A binder for this site must cover aromatic and aliphatic side chains set among charged ones, while also satisfying the exposed backbone of a loop. The target is the protein annotated as phage tail assembly chaperone protein, E, or 41 or 14, and the binder is a nanobody, numbered sequentially rather than by an antibody scheme. All structures and outcomes here are computed, not measured, and reflect how a prediction model rates each variant's interface.

Target sequence: MLSRESILAADDLPREEVSIPEWNGTVFVQTMTGTERDRLEAAYNKEPGKDFRARMAVATVCDETGKRLFSEKDILPLGTKSAAALDRILEVAMRLSAFTKKDVDALEGNSNASPSEDSASSSH

Starting nanobody: QVQLQESGGGLVQPGGSLRLSCAASGFDFDISDMYWVRQAPGEGREWVSVIGFFEGRTYYADSVKGRFTIARDNVKNTLYLLMDSLKSDDTAVYYCAAAVLDFSLNRFDLHWGQGTQVTVSS

Structure prediction before any mutation:
Amino acid sequence: MLSRESILAADDLPREEVSIPEWNGTVFVQTMTGTERDRLEAAYNKEPGKDFRARMAVATVCDETGKRLFSEKDILPLGTKSAAALDRILEVAMRLSAFTKKDVDALEGNSNASPSEDSASSSH
Amino acid sequence: QVQLQESGGGLVQPGGSLRLSCAASGFDFDISDMYWVRQAPGEGREWVSVIGFFEGRTYYADSVKGRFTIARDNVKNTLYLLMDSLKSDDTAVYYCAAAVLDFSLNRFDLHWGQGTQVTVSS
Repeated sequence: MLSRESILAADDLPREEVSIPEWNGTVFVQTMTGTERDRLEAAYNKEPGKDFRARMAVATVCDETGKRLFSEKDILPLGTKSAAALDRILEVAMRLSAFTKKDVDALEGNSNASPSEDSASSSH
Repeated sequence: QVQLQESGGGLVQPGGSLRLSCAASGFDFDISDMYWVRQAPGEGREWVSVIGFFEGRTYYADSVKGRFTIARDNVKNTLYLLMDSLKSDDTAVYYCAAAVLDFSLNRFDLHWGQGTQVTVSS
């Protein structure tokens, strides 16, 4: 059985290195702590979408050891950065947090999510 | 509350063109995958095109590739479908749909507009 000590000592926040070409480097994106998730959810529910890319980056972007690079004071400065760069972070953060799509698979059919060129044929 | 309102449908001749629009409000449009879906009389709903929020990736059903173009304007919160070389088989009600984030349920839920009629006939 798990103990208080084993639970609190567990390394339970997976992270993934993400290449950010717009910034000529890499960062790590880690899953959120319970506190980070609660803070982000409260902000989203209060004003859906406001500063969402930046808030997700604050909650998830870390160095190779899992230490966060940003805090709440950085939301506005991060909001001035490339949307494409922040979207790379956001995509990984959402995947690591296992966001799902209700009823979307029934529309798109099998394996429809692959990227395509704007004028290229679709892949279902 | 999520709102999606389609417009731009109508009657056109085969080979003609139409531009559909979908005005969106009540959700974070620029992190939502957006869809055009159509339903011909007596048929089930058929997806037509998808535009994702990440890098603006687009997907098209085989039946419309090369003829239809999906686009989004994140400033105006508007989704578009440019339809060229229309055929009688394109006759349908066209729906806008959005995968809207429900953060407390950790998922995206599909929301639908009311639809706009497109009729292609001589």

The starting nanobody is the current lead until a variant outranks it. The first trial, N106G in CDR3, is expected to hurt binding. Asparagine hydrogen-bonds to target R37 and the backbones of S97 and A98, rests against F99, and pairs its own backbone with that of T100. The glycine variant cannot be placed reliably on the target, suggesting that this network anchors the loop.

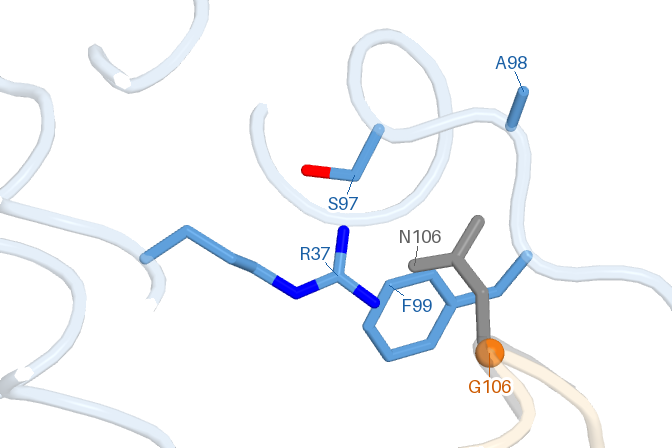
N106G is shown with the old side chain in gray, the new residue in orange, and target R37, S97, A98 and F99 in blue. Dashes in these pictures mark polar contacts in a single prediction; only those that persist from model to model count as bonds in the text.

N106W also ranks lower, again without a dependable binding geometry. The bulky indole probably cannot reproduce the hydrogen bonds of a compact amide.

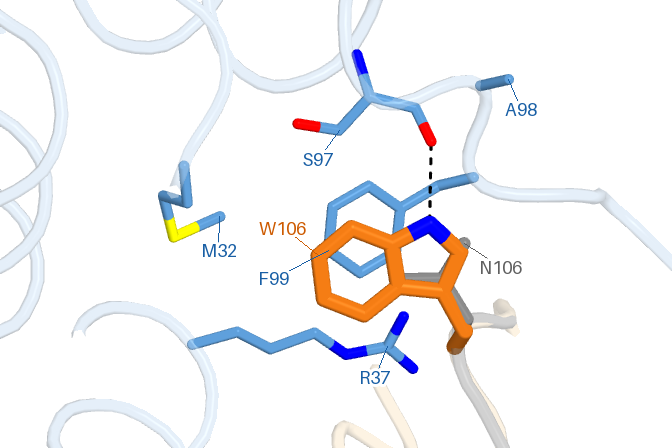
N106W is shown beside target R37, S97, A98 and F99.

With Y59F in CDR2, predicted binding is essentially unchanged. The ring trades target P115 for S116, and binder V37 loses contact with target L107. The hydroxyl seems dispensable, but removing it brings no advantage, so tyrosine stays.

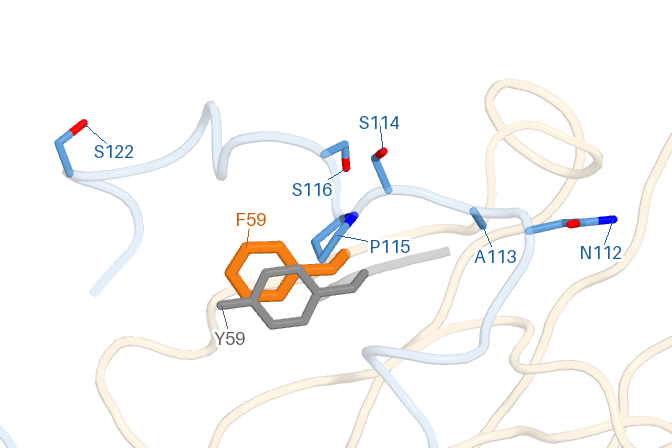
Y59F lies near target S114, P115 and S116.

F54L, also in CDR2, gives a predicted gain and becomes the current lead. Phenylalanine lies against target D87, R88 and E91, whereas leucine exchanges R88 for the hydrophobic L90. A smaller aliphatic group may reach this nonpolar spot among the charges more easily. The nanobody also shifts, and its R107 leaves target T100, so the effect may not be purely local.

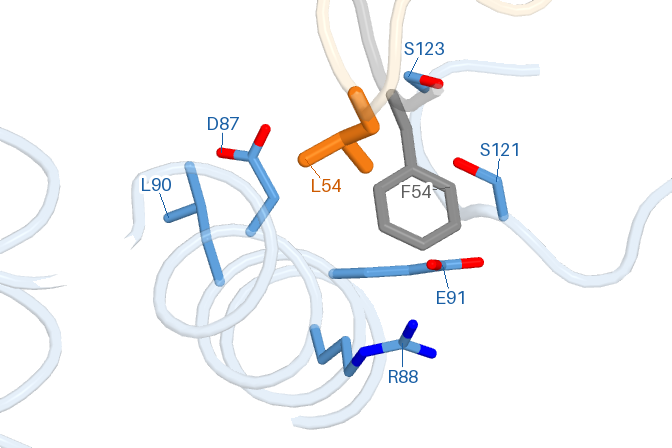
F54L is drawn with target D87, R88, L90 and E91.

Repeated on this background, N106G causes a large predicted loss. Of asparagine's contacts, only the backbone pairing with target T100 survives. The nanobody moves, and its R107, L110 and W112 lose target K102, D103 and L107, respectively. The amide thus appears to position residues well beyond itself.

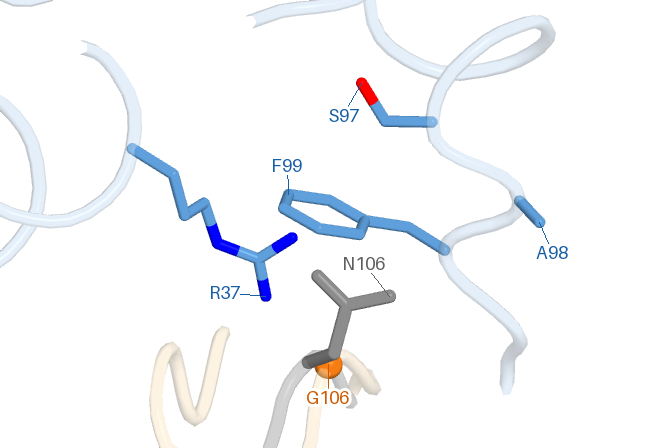
N106G appears beside target R37, S97, A98 and F99.

F103I in CDR3 ranks higher and is carried forward. Isoleucine keeps the backbone hydrogen bond to target R37 and the packing against R37, E41 and Y44, but gives up the ring's contacts with L40, F52 and F99. Binder N106 also loses its bond to target A98. Lost contacts do not explain a gain, though a short, beta-branched side chain may fit this helix face with less crowding.

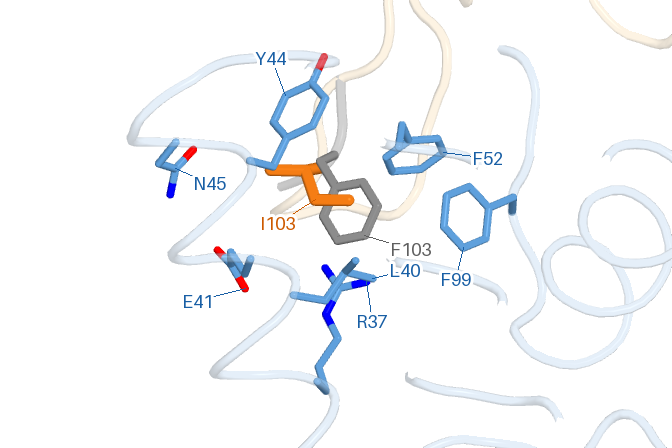
F103I is shown among target R37, L40, E41, Y44, F52 and F99.

Predicted binding is sharply reduced by F53I in CDR2. Phenylalanine covers target L90 and M94 while its backbone hydrogen-bonds to target R53; isoleucine only grazes the area. Among other changes, binder L54 loses target L90, and binder E55 loses its backbone bond to target D87. The ring's reach probably helps seat this whole loop.

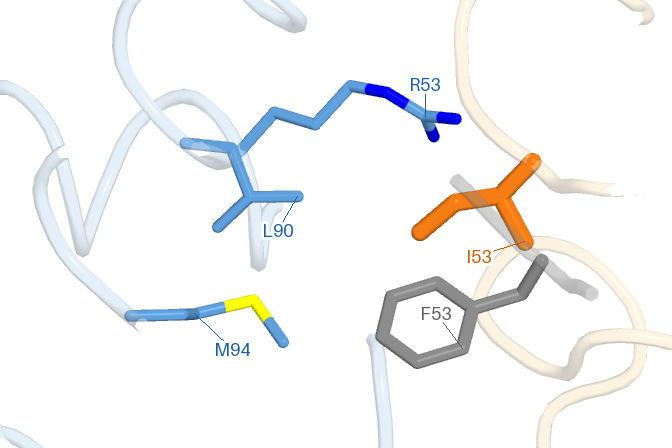
F53I faces target R53, L90 and M94.

The neighboring substitution G52Y ranks about level with the current lead and is not kept. Glycine has no stable partner, while tyrosine hydrogen-bonds to target E108. That addition may be offset, because binder I31 loses target Y44 and binder F53 loses its bond to target R53.

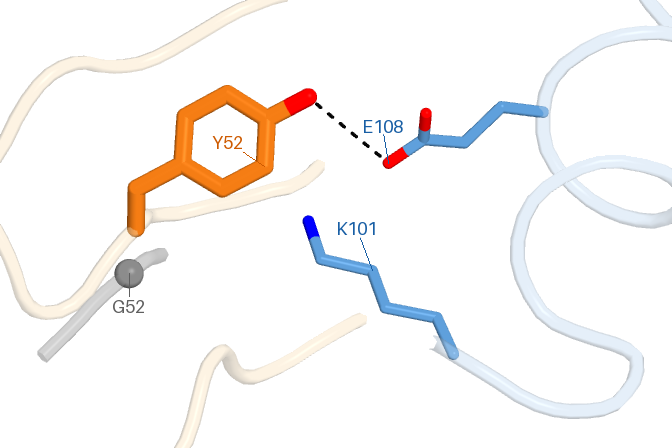
G52Y is drawn with target K101 and E108.

L101F in CDR3 is far inferior by the score. Leucine nestles against the aromatic rings of target Y44, F52 and F99, and the variant yields no trustworthy complex. This cluster may simply lack room for another ring.

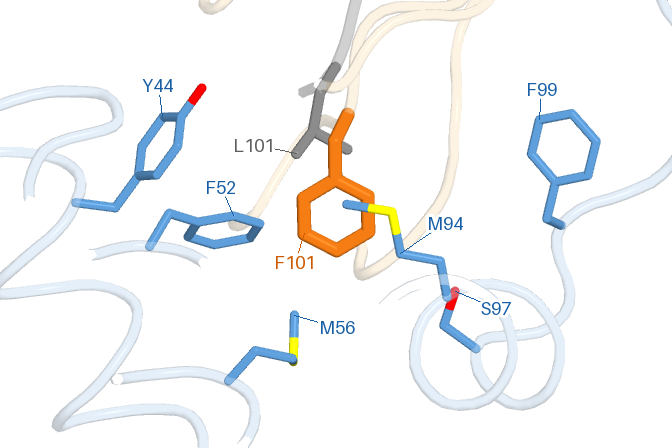
L101F is shown among target Y44, F52, M94 and F99.

E55L in CDR2 is expected to hurt greatly. Glutamate hydrogen-bonds to target D87 through its backbone, which leucine could in principle also do, yet the variant has no reliable placement. The contacts alone do not explain this result.

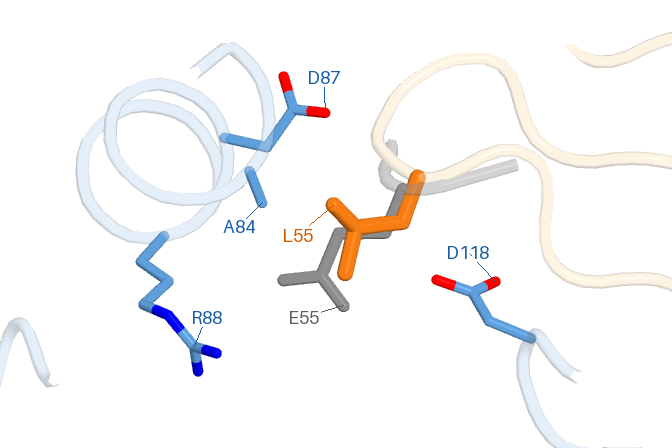
E55L is overlaid on the earlier design's pose, near target A84, D87 and R88.

R107N in CDR3 ranks far lower. Arginine lies against target K102 despite their like charges. Asparagine removes that pairing and hydrogen-bonds to target T100 and the backbone of K102, but binder F108 loses its own backbone bond to K102. The new side chain may be competing with a more valuable main-chain interaction.

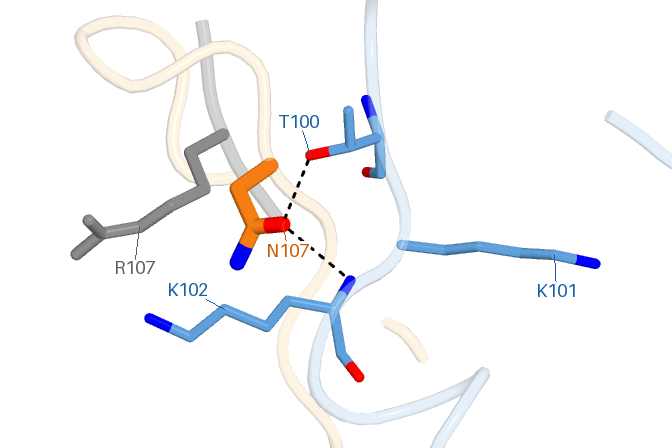
R107N lies alongside target T100, K101 and K102.

A large predicted loss follows I103L. Leucine retains the backbone bond to target R37 but no longer packs against it, reaching L40, F52 and F99 as phenylalanine does. The nanobody shifts, its I31 losing target Y44 as its W47 meets target E108. Both residues that extend toward target F52 and F99 rank below isoleucine, suggesting that shape matters more here than hydrophobic coverage.

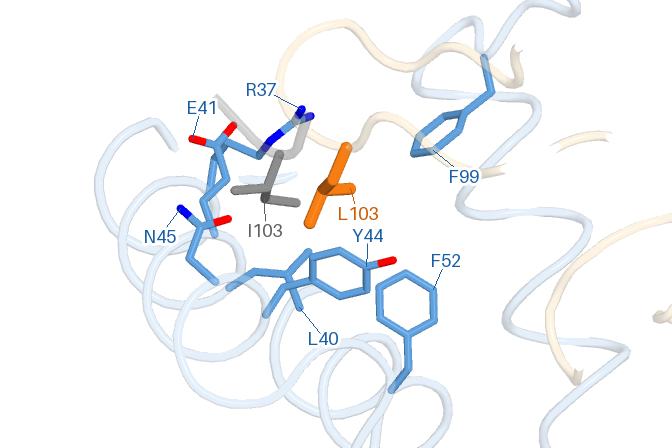
I103L is drawn with target R37, L40, E41, Y44, F52 and F99.

With E55Y, predicted binding is strongly reduced. No convincing complex emerges, so the fate of the backbone bond to target D87 is unknown. Taken with leucine, this suggests that large hydrophobic groups suit the position poorly.

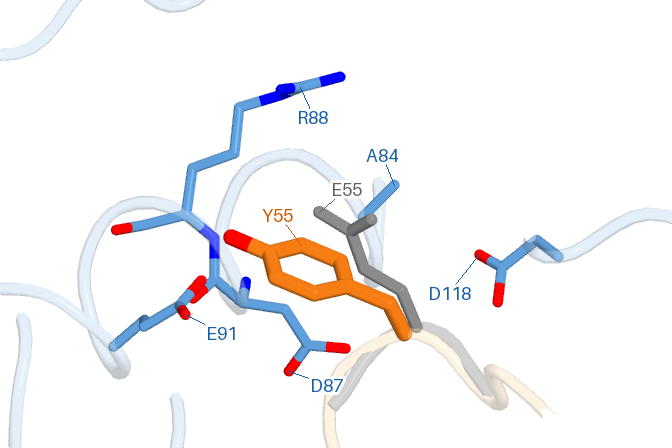
E55Y is overlaid on the earlier design's pose, near target D87, R88 and E91.

F108L in CDR3 ranks far below the current lead. Phenylalanine presses against target M94 and K101 while its backbone pairs with T100 and K102. With leucine the binding geometry becomes uncertain, perhaps because the broad ring is needed to hold that pairing in register.

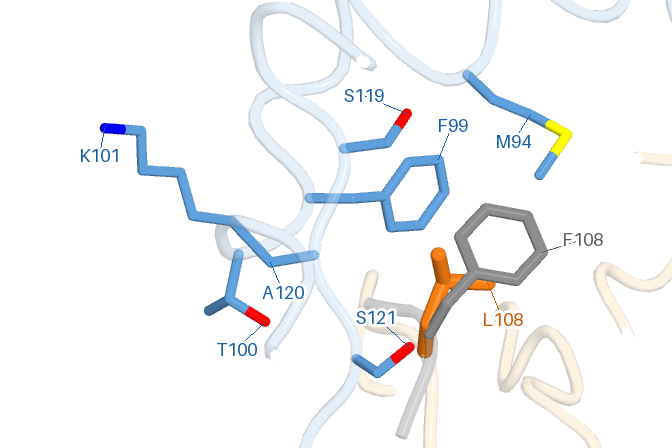
F108L appears beside target M94, F99, T100 and K101.

D28A in CDR1 is expected to help and joins the current lead. Aspartate sits against target P48 and G49, which offer no compensating charge, while alanine only brushes these residues and Y44. Elsewhere, binder framework residue W47 gains packing with target E108 and a hydrogen bond to S111. Removing an unpaired carboxylate may lower the cost of shedding water and let the nanobody settle better.

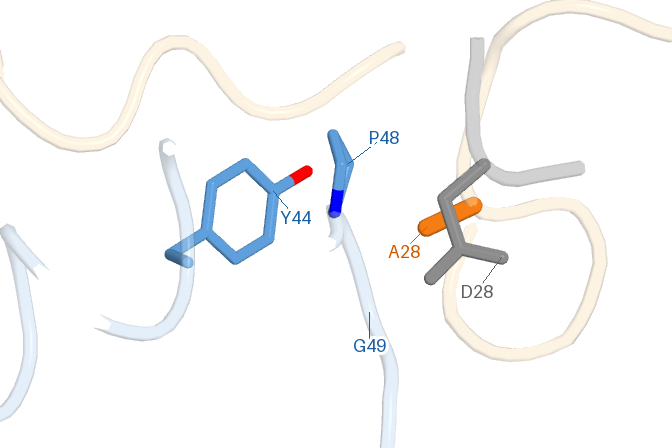
D28A is shown near target Y44, P48 and G49.

E55G leaves predicted binding about the same and is not adopted. In the current lead, glutamate only skims target D87, and glycine likewise skims D87 and H124. The charge therefore seems unnecessary on this background, which points to hydrophobic bulk as the likelier problem with leucine and tyrosine.

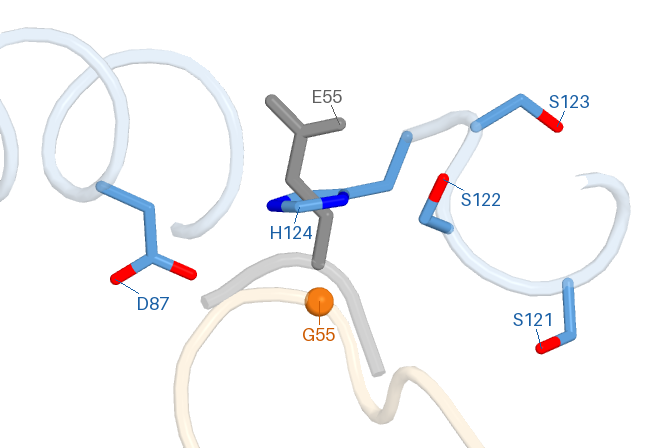
E55G is drawn with target D87 and S121 through H124.

F53Y is inferior by the score. The ring contacts target L90 instead of M94, and the backbone bond to target R53 disappears. Binder N106 regains its bond to target A98, but binder W47 loses its bond to target S111. Tyrosine and isoleucine both forfeit the M94 and R53 interactions, which may be why phenylalanine is preferred.

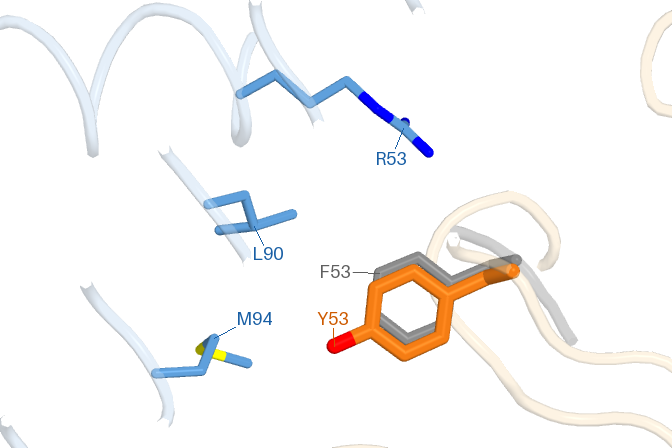
F53Y faces target R53, L90 and M94.

Y35N in CDR1 makes little difference to the ranking, so tyrosine remains. Its ring contacts target V104 and L107, whereas asparagine finds no lasting partner, and binder W47 again loses its bond to target S111. These contacts apparently contribute little.

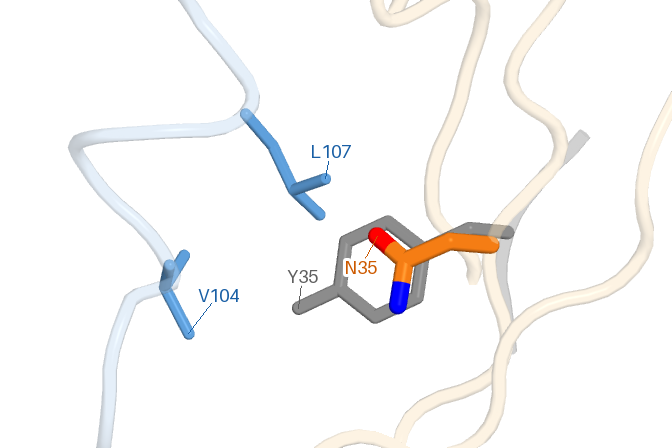
Y35N lies near target V104 and L107.

The best design overall carries D28A/F54L/F103I. It ranks far above the starting nanobody, and its interface is predicted with confidence.

Final nanobody: QVQLQESGGGLVQPGGSLRLSCAASGFAFDISDMYWVRQAPGEGREWVSVIGFLEGRTYYADSVKGRFTIARDNVKNTLYLLMDSLKSDDTAVYYCAAAVLDISLNRFDLHWGQGTQVTVSS

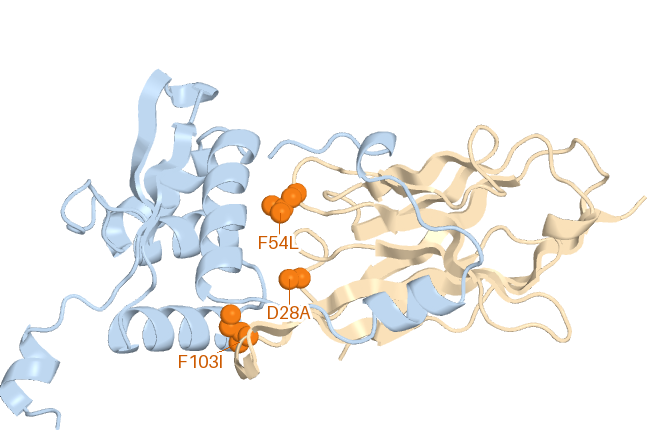
The final complex shows the target in pale blue and the binder in pale orange, with the D28A/F54L/F103I side chains as orange spheres.

For this target, the predictions favor an interface built around CDR3. Binder L101 fits the aromatic cluster of target Y44, F52 and F99, and beta-branched I103 lies against target E41 and Y44. The amide of binder N106 links target R37 and S97, while binder F108 covers target M94 and F99 and pairs with the backbone of T100 and K102. Between these two binder residues, arginine is preferred to asparagine at 107 despite the nearby positive charge. In CDR2, the predictions favor phenylalanine at 53 against target M94 and leucine at 54 against target L90; in CDR1, they favor small, neutral alanine over aspartate at 28.

Binder positions 35, 52 and 59 tolerate the substitutions tried, and 55 accepts glycine. The changes to avoid, by these predictions, are hydrophobic bulk at 55, a ring at 101, leucine or phenylalanine at 103, loss of the amide at 106, and replacement of phenylalanine at 53 or 108, even by a chemically similar residue.